# Mutations at the interface of a minibinder and a RES domain protein

The target is a bacterial RES domain-containing protein. Its site spans helices, strands and loops, and mixes aromatic and aliphatic surfaces with charged and polar groups. All structures and effects on binding described here come from computed models of the complex, not from measurement.

Target sequence: MQVYRVAARPFADDLSGEGARLYGGRWNPQGLPVLYTAESLPLAILETLVNIPPDFLGSPLFCRVTLSIPDDTRFAIVSPDELPADWQAYPPPVELTEIGKRWLTQKETVGLKVPSTVAGGEGWNLLFNPRHPEFDQIKLETAAPFVFDARLLRRQQESVI

Starting minibinder, 63 residues: MSREELRRKARRLLMMIAGGPGSLAIPPPEDDEEMKKFSPELSKKIEKEVEELAEELEEKEKQ

This is the structural model for those sequences.
Amino acid sequence: MQVYRVAARPFADDLSGEGARLYGGRWNPQGLPVLYTAESLPLAILETLVNIPPDFLGSPLFCRVTLSIPDDTRFAIVSPDELPADWQAYPPPVELTEIGKRWLTQKETVGLKVPSTVAGGEGWNLLFNPRHPEFDQIKLETAAPFVFDARLLRRQQESVI
Amino acid sequence: MSREELRRKARRLLMMIAGGPGSLAIPPPEDDEEMKKFSPELSKKIEKEVEELAEELEEKEKQ
């Protein structure tokens, strides 16, 4: 099966999860690496778009990245029903990082399916544990230049003031 | 915007997206010294891209 990222050019082939280890993320505390992916390219685009500064929307910085994983890859699944009411907040509630920490340290599965916040609670992010023995089964298939639609740049510039 | 400010913004963006979508939920540090905590090879890649991106943004502002 295929999973997707939007990444900056210098990180397009970097599957280490070091940025997440250094800064933490929605589902991981600082100190634990995680490779974050989305189940679809449109979802990966939306997740990047909501956070990038407008100065960079028109830049050729970004790559769309396609990874392949075995079809029988094991995932733990986080149901939205298990989450605190404010799980979609920015900044995220700390409870989400405790869920990810437990999964990362237990190492039962290489993957974790978590609900995405950018599509109204629909769609999945697929997280991978770089410290799990099965992580080396994840393969980079393609990395290609990606430019956000120019109409997005116009909206962002008009809303700055 | 000054070239130093463009470089600082580019560095911040590259650090934010190094971990992918999940790390974008957590703002990166403002201090350039934090970037040195990446591996030496990753830091070199970041600095090279910072220069290229700052030049591109500076050229677009002249339009």
């Amino acid at each position: 099966m295929q999973v997707y990222r939007v990444a900056a050019r210098p990180f397009a082939d970097d599957l280490s999860g070091e940025g997440a280890r250094l800064y933490g993320g929605r589902w991981n505390p600082q100190g634990l690496p995680v490779l974050y992916t989305a189940e679809s390219l449109p979802l990966a685009i939306l997740e990047t778009l909501v956070n990038i500064p407008p100065d960079f929307l028109g830049s050729p910085l970004f790559c769309r990245v396609t990874l392949s994983i075995p079809d029988d890859t094991r995932f733990a699944i986080v149901s939205p029903d298990e989450l605190p009411a404010d799980w979609q907040a920015y900044p995220p509630p700390v409870e989400l990082t405790e869920i990810g920490k437990r999964w990362l340290t237990q190492k039962e599965t290489v993957g974790l399916k978590v609900p995405s916040t950018v599509a109204g609670g629909e769609g999945w992010n697929l997280l991978f544990n770089p410290r799990h023995p099965e992580f080396d089964q994840i393969k980079l298939e393609t990395a290609a230049p990606f430019v956000f639609d120019a109409r997005l740049l116009r909206r962002q510039q008009e809303s700055v003031i | 915007m000054s070239r130093e400010e463009l470089r600082r913004k580019a560095r911040r963006l590259l650090m934010m997206i190094a971990g992918g979508p999940g790390s974008l939920a957590i703002p990166p540090p403002e201090d350039d010294e934090e970037m040195k905590k990446f591996s030496p090879e990753l830091s070199k890649k970041i600095e090279k891209e910072v220069e290229e991106l700052a030049e591109e943004l500076e050229e677009k502002e002249k339009q």

Each variant mutates one binder residue of the reference, the best design so far, and is compared with it. Mutations carry forward only where stated.

## Ser23His

Loop residue Ser23 grazes target Ala20, Gly24 and Gly25. With histidine, predicted affinity is essentially unchanged. His23 meets target Tyr36 and forms a backbone hydrogen bond with Arg26, but binder Gly22 loses its equivalent bond, so the changes may cancel.

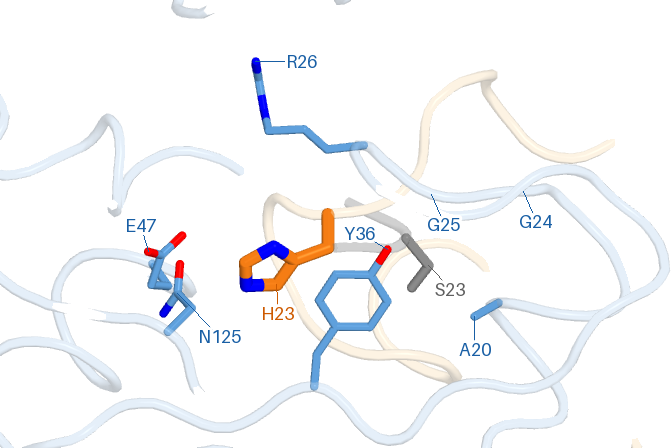
Ser23His near target Arg26 and Tyr36, with the old side chain gray, the new one orange and target residues blue. Dashes in these pictures mark polar contacts in a single prediction; a bond that most other predictions lack is treated as absent in the text.

## Ala10Pro

Ala10, in helix 1, rests against target Phe56. The proline variant is a poorer predicted binder. Its placement is too uncertain to assign contacts, although proline plausibly disturbs the helix.

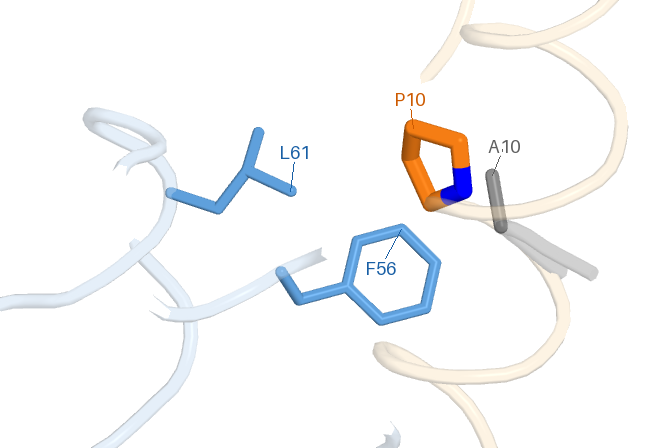
Ala10Pro beside target Phe56 and Leu61.

## Glu49Arg

Glu49, in helix 3, touches target Pro10 and forms a salt bridge with Arg9. Arginine is expected to reduce affinity. No reliable geometry emerges, but the charge reversal probably turns attraction into repulsion.

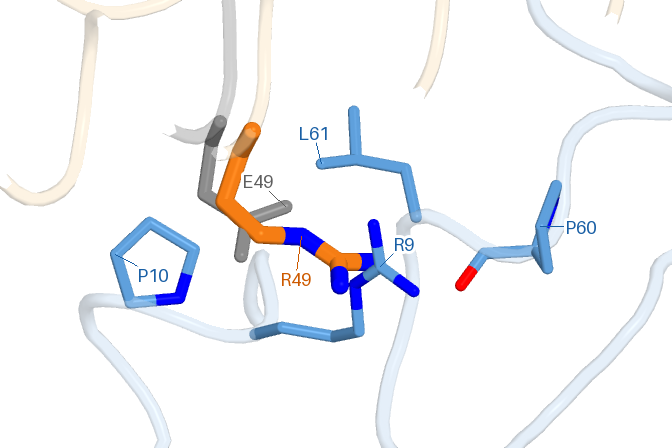
Glu49Arg, overlaid on the reference pose, near target Arg9 and Pro10.

## Leu24Asp

Loop residue Leu24 lies against target Asn51. Aspartate gives a far better predicted binder, which becomes the reference. The binder shifts, and Asp24 forms a salt bridge with target Arg26, hydrogen-bonds to Asn51 and contacts Tyr90. These interactions apparently outweigh the nearby negative charge of target Glu47.

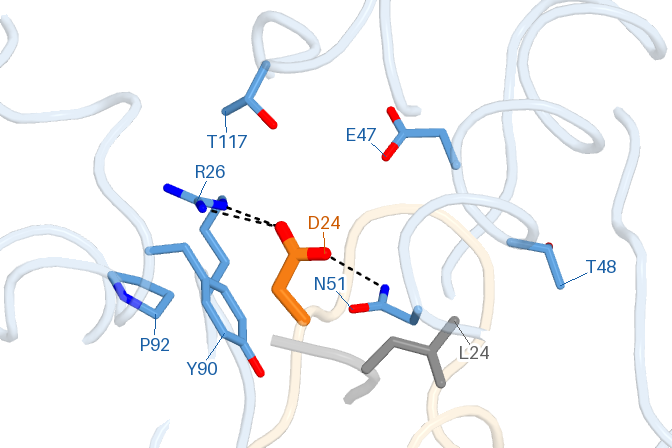
Leu24Asp among target Arg26, Glu47, Asn51 and Tyr90.

## Gly22His

In the loop, the backbone of Gly22 now hydrogen-bonds to target Glu47. Predicted affinity falls sharply with histidine. His22 contacts target Tyr36 and Glu47 and bonds to Asn51 and Asn125, but the binder moves and loses contacts with target Gly19, Tyr23 and Thr37. The reference arrangement may lack room for so large a residue.

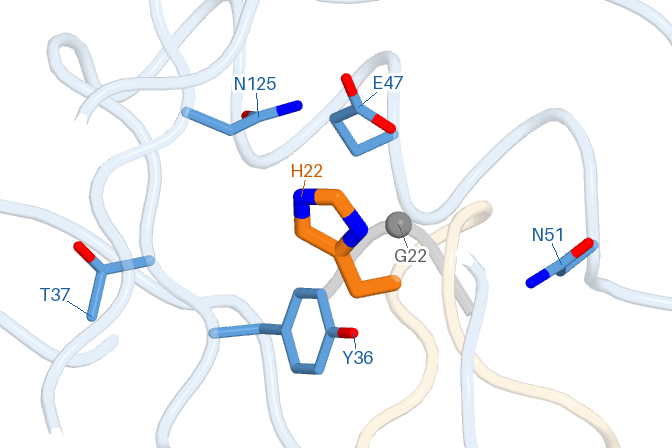
Gly22His near target Tyr36, Glu47 and Asn125, with the old binder overlaid on the new pose.

## Leu53Tyr

Leu53, in helix 3, sits against target Phe56 and Leu61. Tyrosine makes a much poorer predicted binder. It keeps both partners and adds target Ser59 and Pro60, so the contacts do not explain the decline.

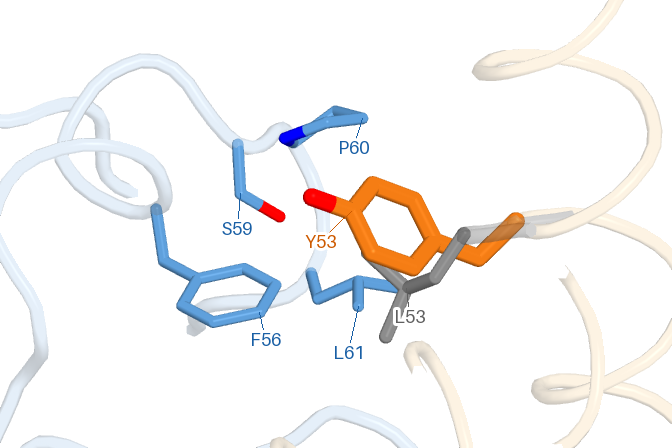
Leu53Tyr with target Phe56, Ser59, Pro60 and Leu61.

## Ala25Val

Loop residue Ala25 only brushes target Gly24 and Tyr90. Valine is expected to enhance affinity and joins Asp24 in the reference. It settles against target Tyr23, where its branched side chain probably buries more nonpolar surface.

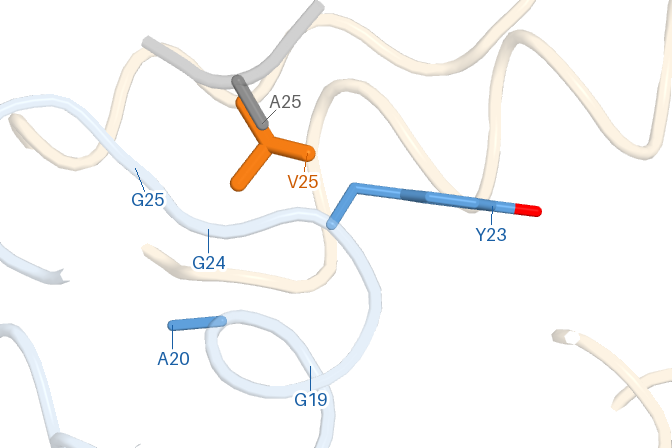
Ala25Val beside target Tyr23 and Gly24.

## Asp24Glu

Asp24 links the loop to target Arg26, Asn51 and Tyr90. Lengthening it to glutamate lowers predicted affinity. The salt bridge and the Tyr90 contact survive, but the Asn51 hydrogen bond disappears, suggesting that reach matters as well as charge.

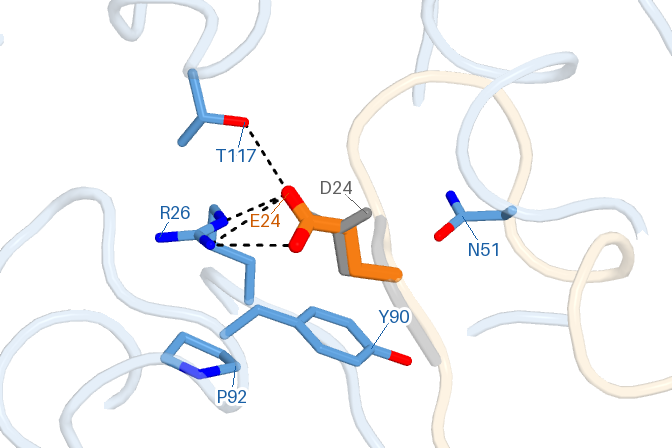
Asp24Glu with target Arg26, Asn51 and Tyr90.

## Ile46Ala

Ile46, in helix 3, covers target Pro10 and Phe11. Truncation to alanine is expected to reduce affinity greatly. The remaining methyl group scarcely reaches either residue, and the lost hydrophobic packing is the likely cause.

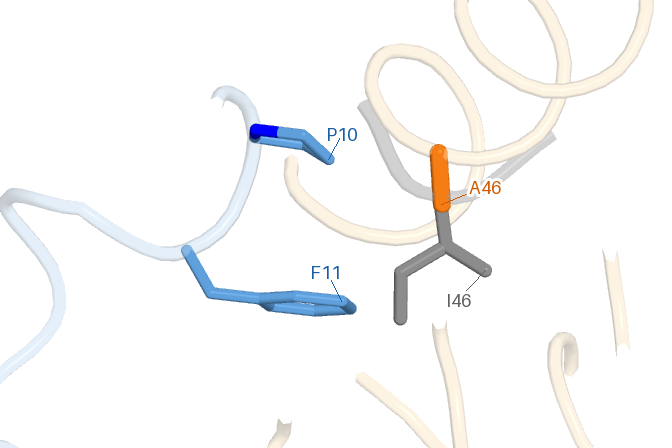
Ile46Ala beside target Pro10 and Phe11.

## Asp24Trp

Tryptophan replaces the loop aspartate that engages target Arg26, Asn51 and Tyr90. Predicted affinity falls steeply. Trp24 merely leans on Asn51, and binder Pro21 loses its backbone hydrogen bond to target Asn125. Besides forfeiting the carboxylate's bonds, the bulky ring seems to disturb the neighboring loop.

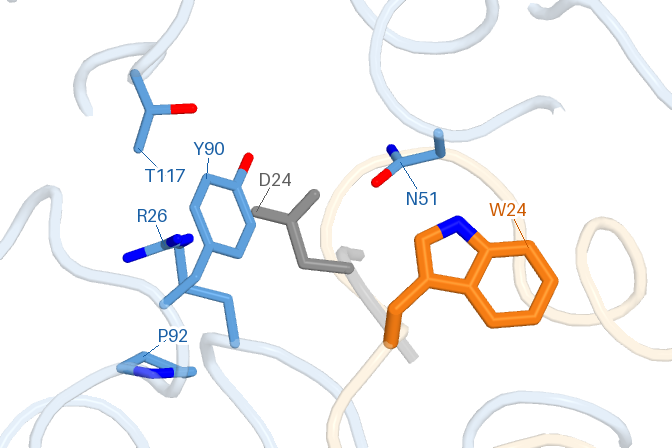
Asp24Trp among target Arg26, Asn51 and Tyr90.

## Leu42Ile

Leu42, in helix 3, contacts target Pro10 and Phe11. Its isomer isoleucine yields a poorer predicted binder. Ile42 trades Pro10 for target Glu18, while binder Met15 and Ala18 lose touch with Phe11. Side-chain shape therefore appears to matter on this patch.

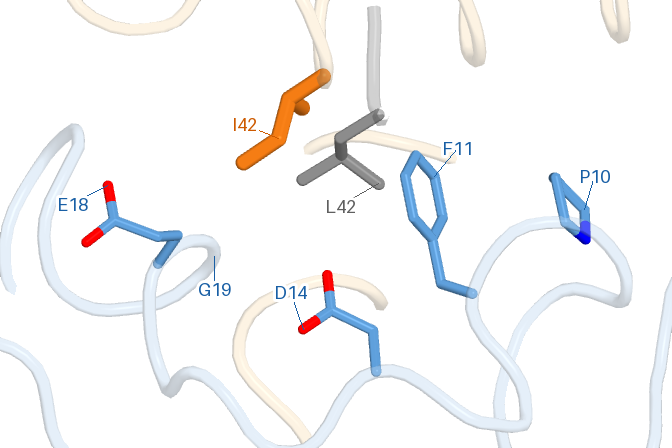
Leu42Ile near target Pro10, Phe11 and Glu18.

## Leu13Phe

Leu13, in helix 1, touches target Pro53 and Phe56. Predicted affinity rises with phenylalanine, and this variant becomes the reference. The ring retains both contacts and also reaches target Ile52, Leu61 and Phe62, probably filling this hydrophobic pocket more completely.

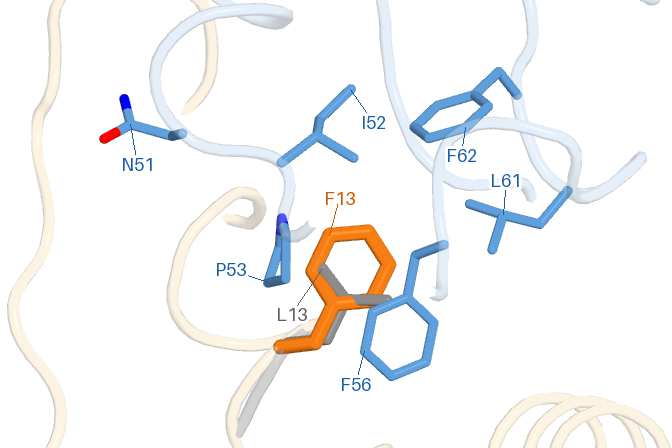
Leu13Phe among target Ile52, Pro53, Phe56, Leu61 and Phe62.

## Ala18Phe

Ala18, also in helix 1, lies against target Phe11 and Gly19. Phenylalanine here is expected to reduce affinity. It additionally meets target Asp14 and Glu18, while binder Met15 and Phe38 each lose a contact. The ring may crowd its neighbors while gaining little from two acidic partners.

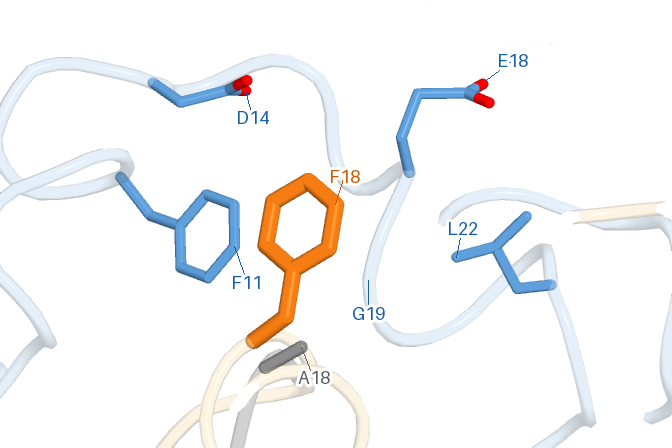
Ala18Phe near target Phe11, Asp14, Glu18 and Gly19.

## Asp32Ile

Loop residue Asp32 touches target Tyr23 and hydrogen-bonds to it. The isoleucine variant is a far poorer predicted binder. Ile32 makes no persistent target contact, presumably because a hydrocarbon side chain cannot replace that bond.

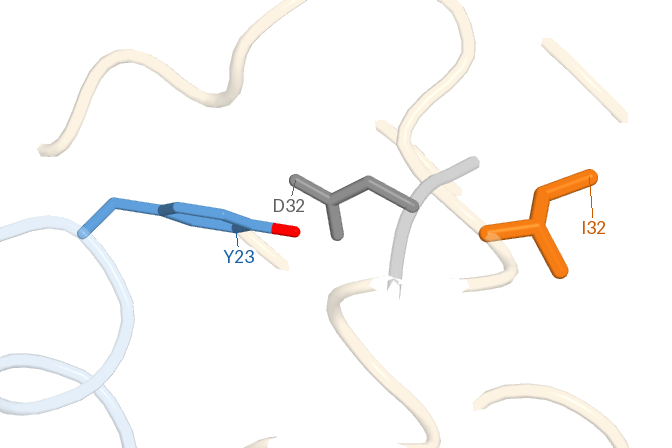
Asp32Ile beside target Tyr23.

## Pro27Ser

Pro27, in the loop, also rests on target Tyr23. With serine, predicted affinity falls markedly. Ser27 finds no lasting partner, and binder Asp32 loses its bond to Tyr23 too. Proline probably both supplies packing surface and holds the loop in shape.

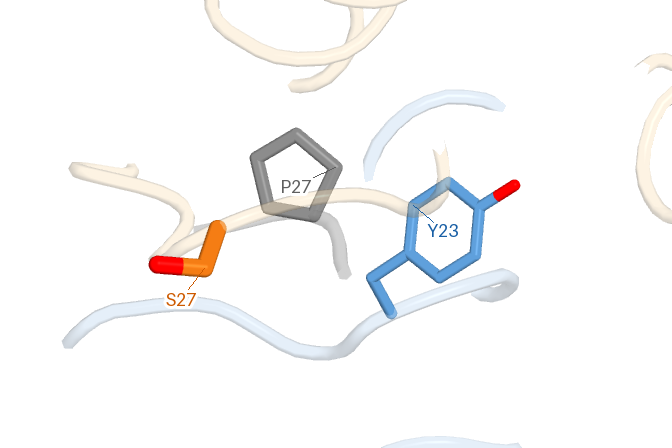
Pro27Ser next to target Tyr23.

## Ser23Glu

Binder Ser23 now contacts target Tyr36 and pairs its loop backbone with that of Arg26. Glutamate is expected to reduce affinity severely. Both interactions persist and target Ala20 is added, so the local contacts offer no clear explanation. One possibility is the cost of partly burying an unpaired charge.

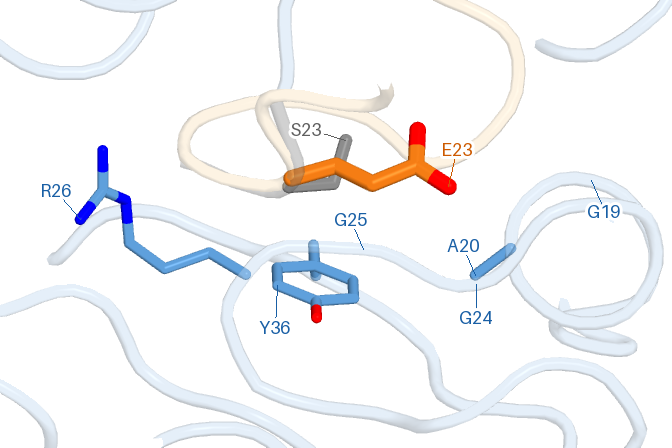
Ser23Glu with target Ala20, Arg26 and Tyr36.

## Asp24Tyr

Tyrosine takes the place of Asp24, the loop's partner for target Arg26, Asn51 and Tyr90. The result is a poorer predicted binder. Tyr24 lies along target Glu47, Thr48 and Asn51 with neither the salt bridge nor the hydrogen bond, which again suggests that packing cannot replace those interactions.

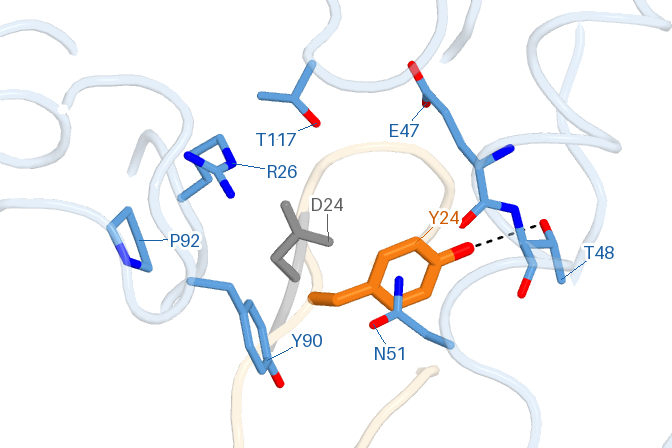
Asp24Tyr near target Arg26, Glu47, Thr48 and Asn51.

## Phe13Asp

From helix 1, Phe13 contacts target Ile52, Pro53, Phe56, Leu61 and Phe62. Predicted affinity falls when it becomes aspartate. Of these partners only Pro53 and Phe56 remain, consistent with a small, charged residue being ill suited to a nonpolar pocket.

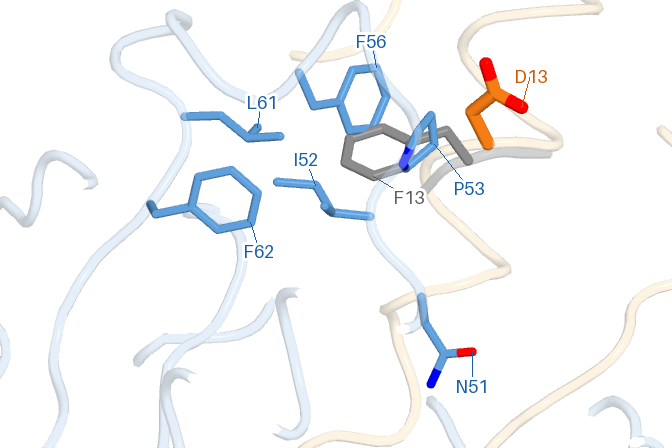
Phe13Asp among target Ile52, Pro53, Phe56, Leu61 and Phe62.

## The design carrying Leu13Phe, Leu24Asp and Ala25Val

The best design combines these three mutations and is a far better predicted binder than the starting one, with a confidently modelled interface.

Final sequence: MSREELRRKARRFLMMIAGGPGSDVIPPPEDDEEMKKFSPELSKKIEKEVEELAEELEEKEKQ

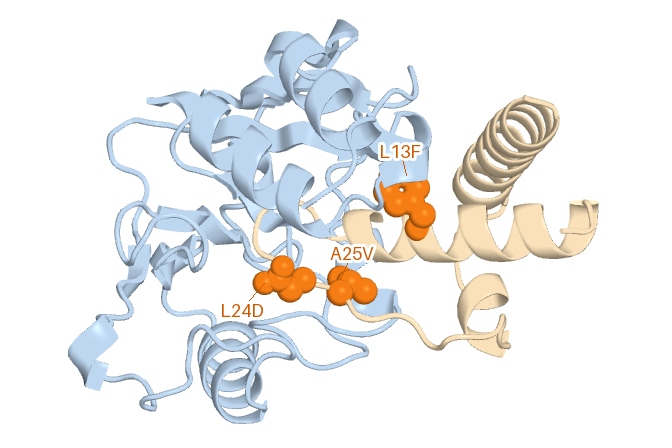
The final complex, with the target pale blue, the binder pale orange and the side chains of binder Phe13, Asp24 and Val25 as orange spheres.

The predictions favor a short acidic side chain at binder position 24, where aspartate alone among the residues tried bonds to both target Arg26 and Asn51. They also favor an aromatic ring at position 13, in the pocket around target Phe56. Target Tyr23 is best served by valine at binder position 25, proline at 27 and a hydrogen-bonding aspartate at 32. Along helix 3, the models prefer aliphatic Leu42 and Ile46 over target Pro10 and Phe11, leucine at 53 against target Phe56 and Leu61, and an acid at 49 opposite target Arg9.

The same predictions argue against large rings at binder positions 18, 22, 24 and 53, acids at 13 and 23, and proline at 10. Extra contacts alone are an unreliable guide, since added bulk appears to help only where it matches the shape and chemistry of the target surface.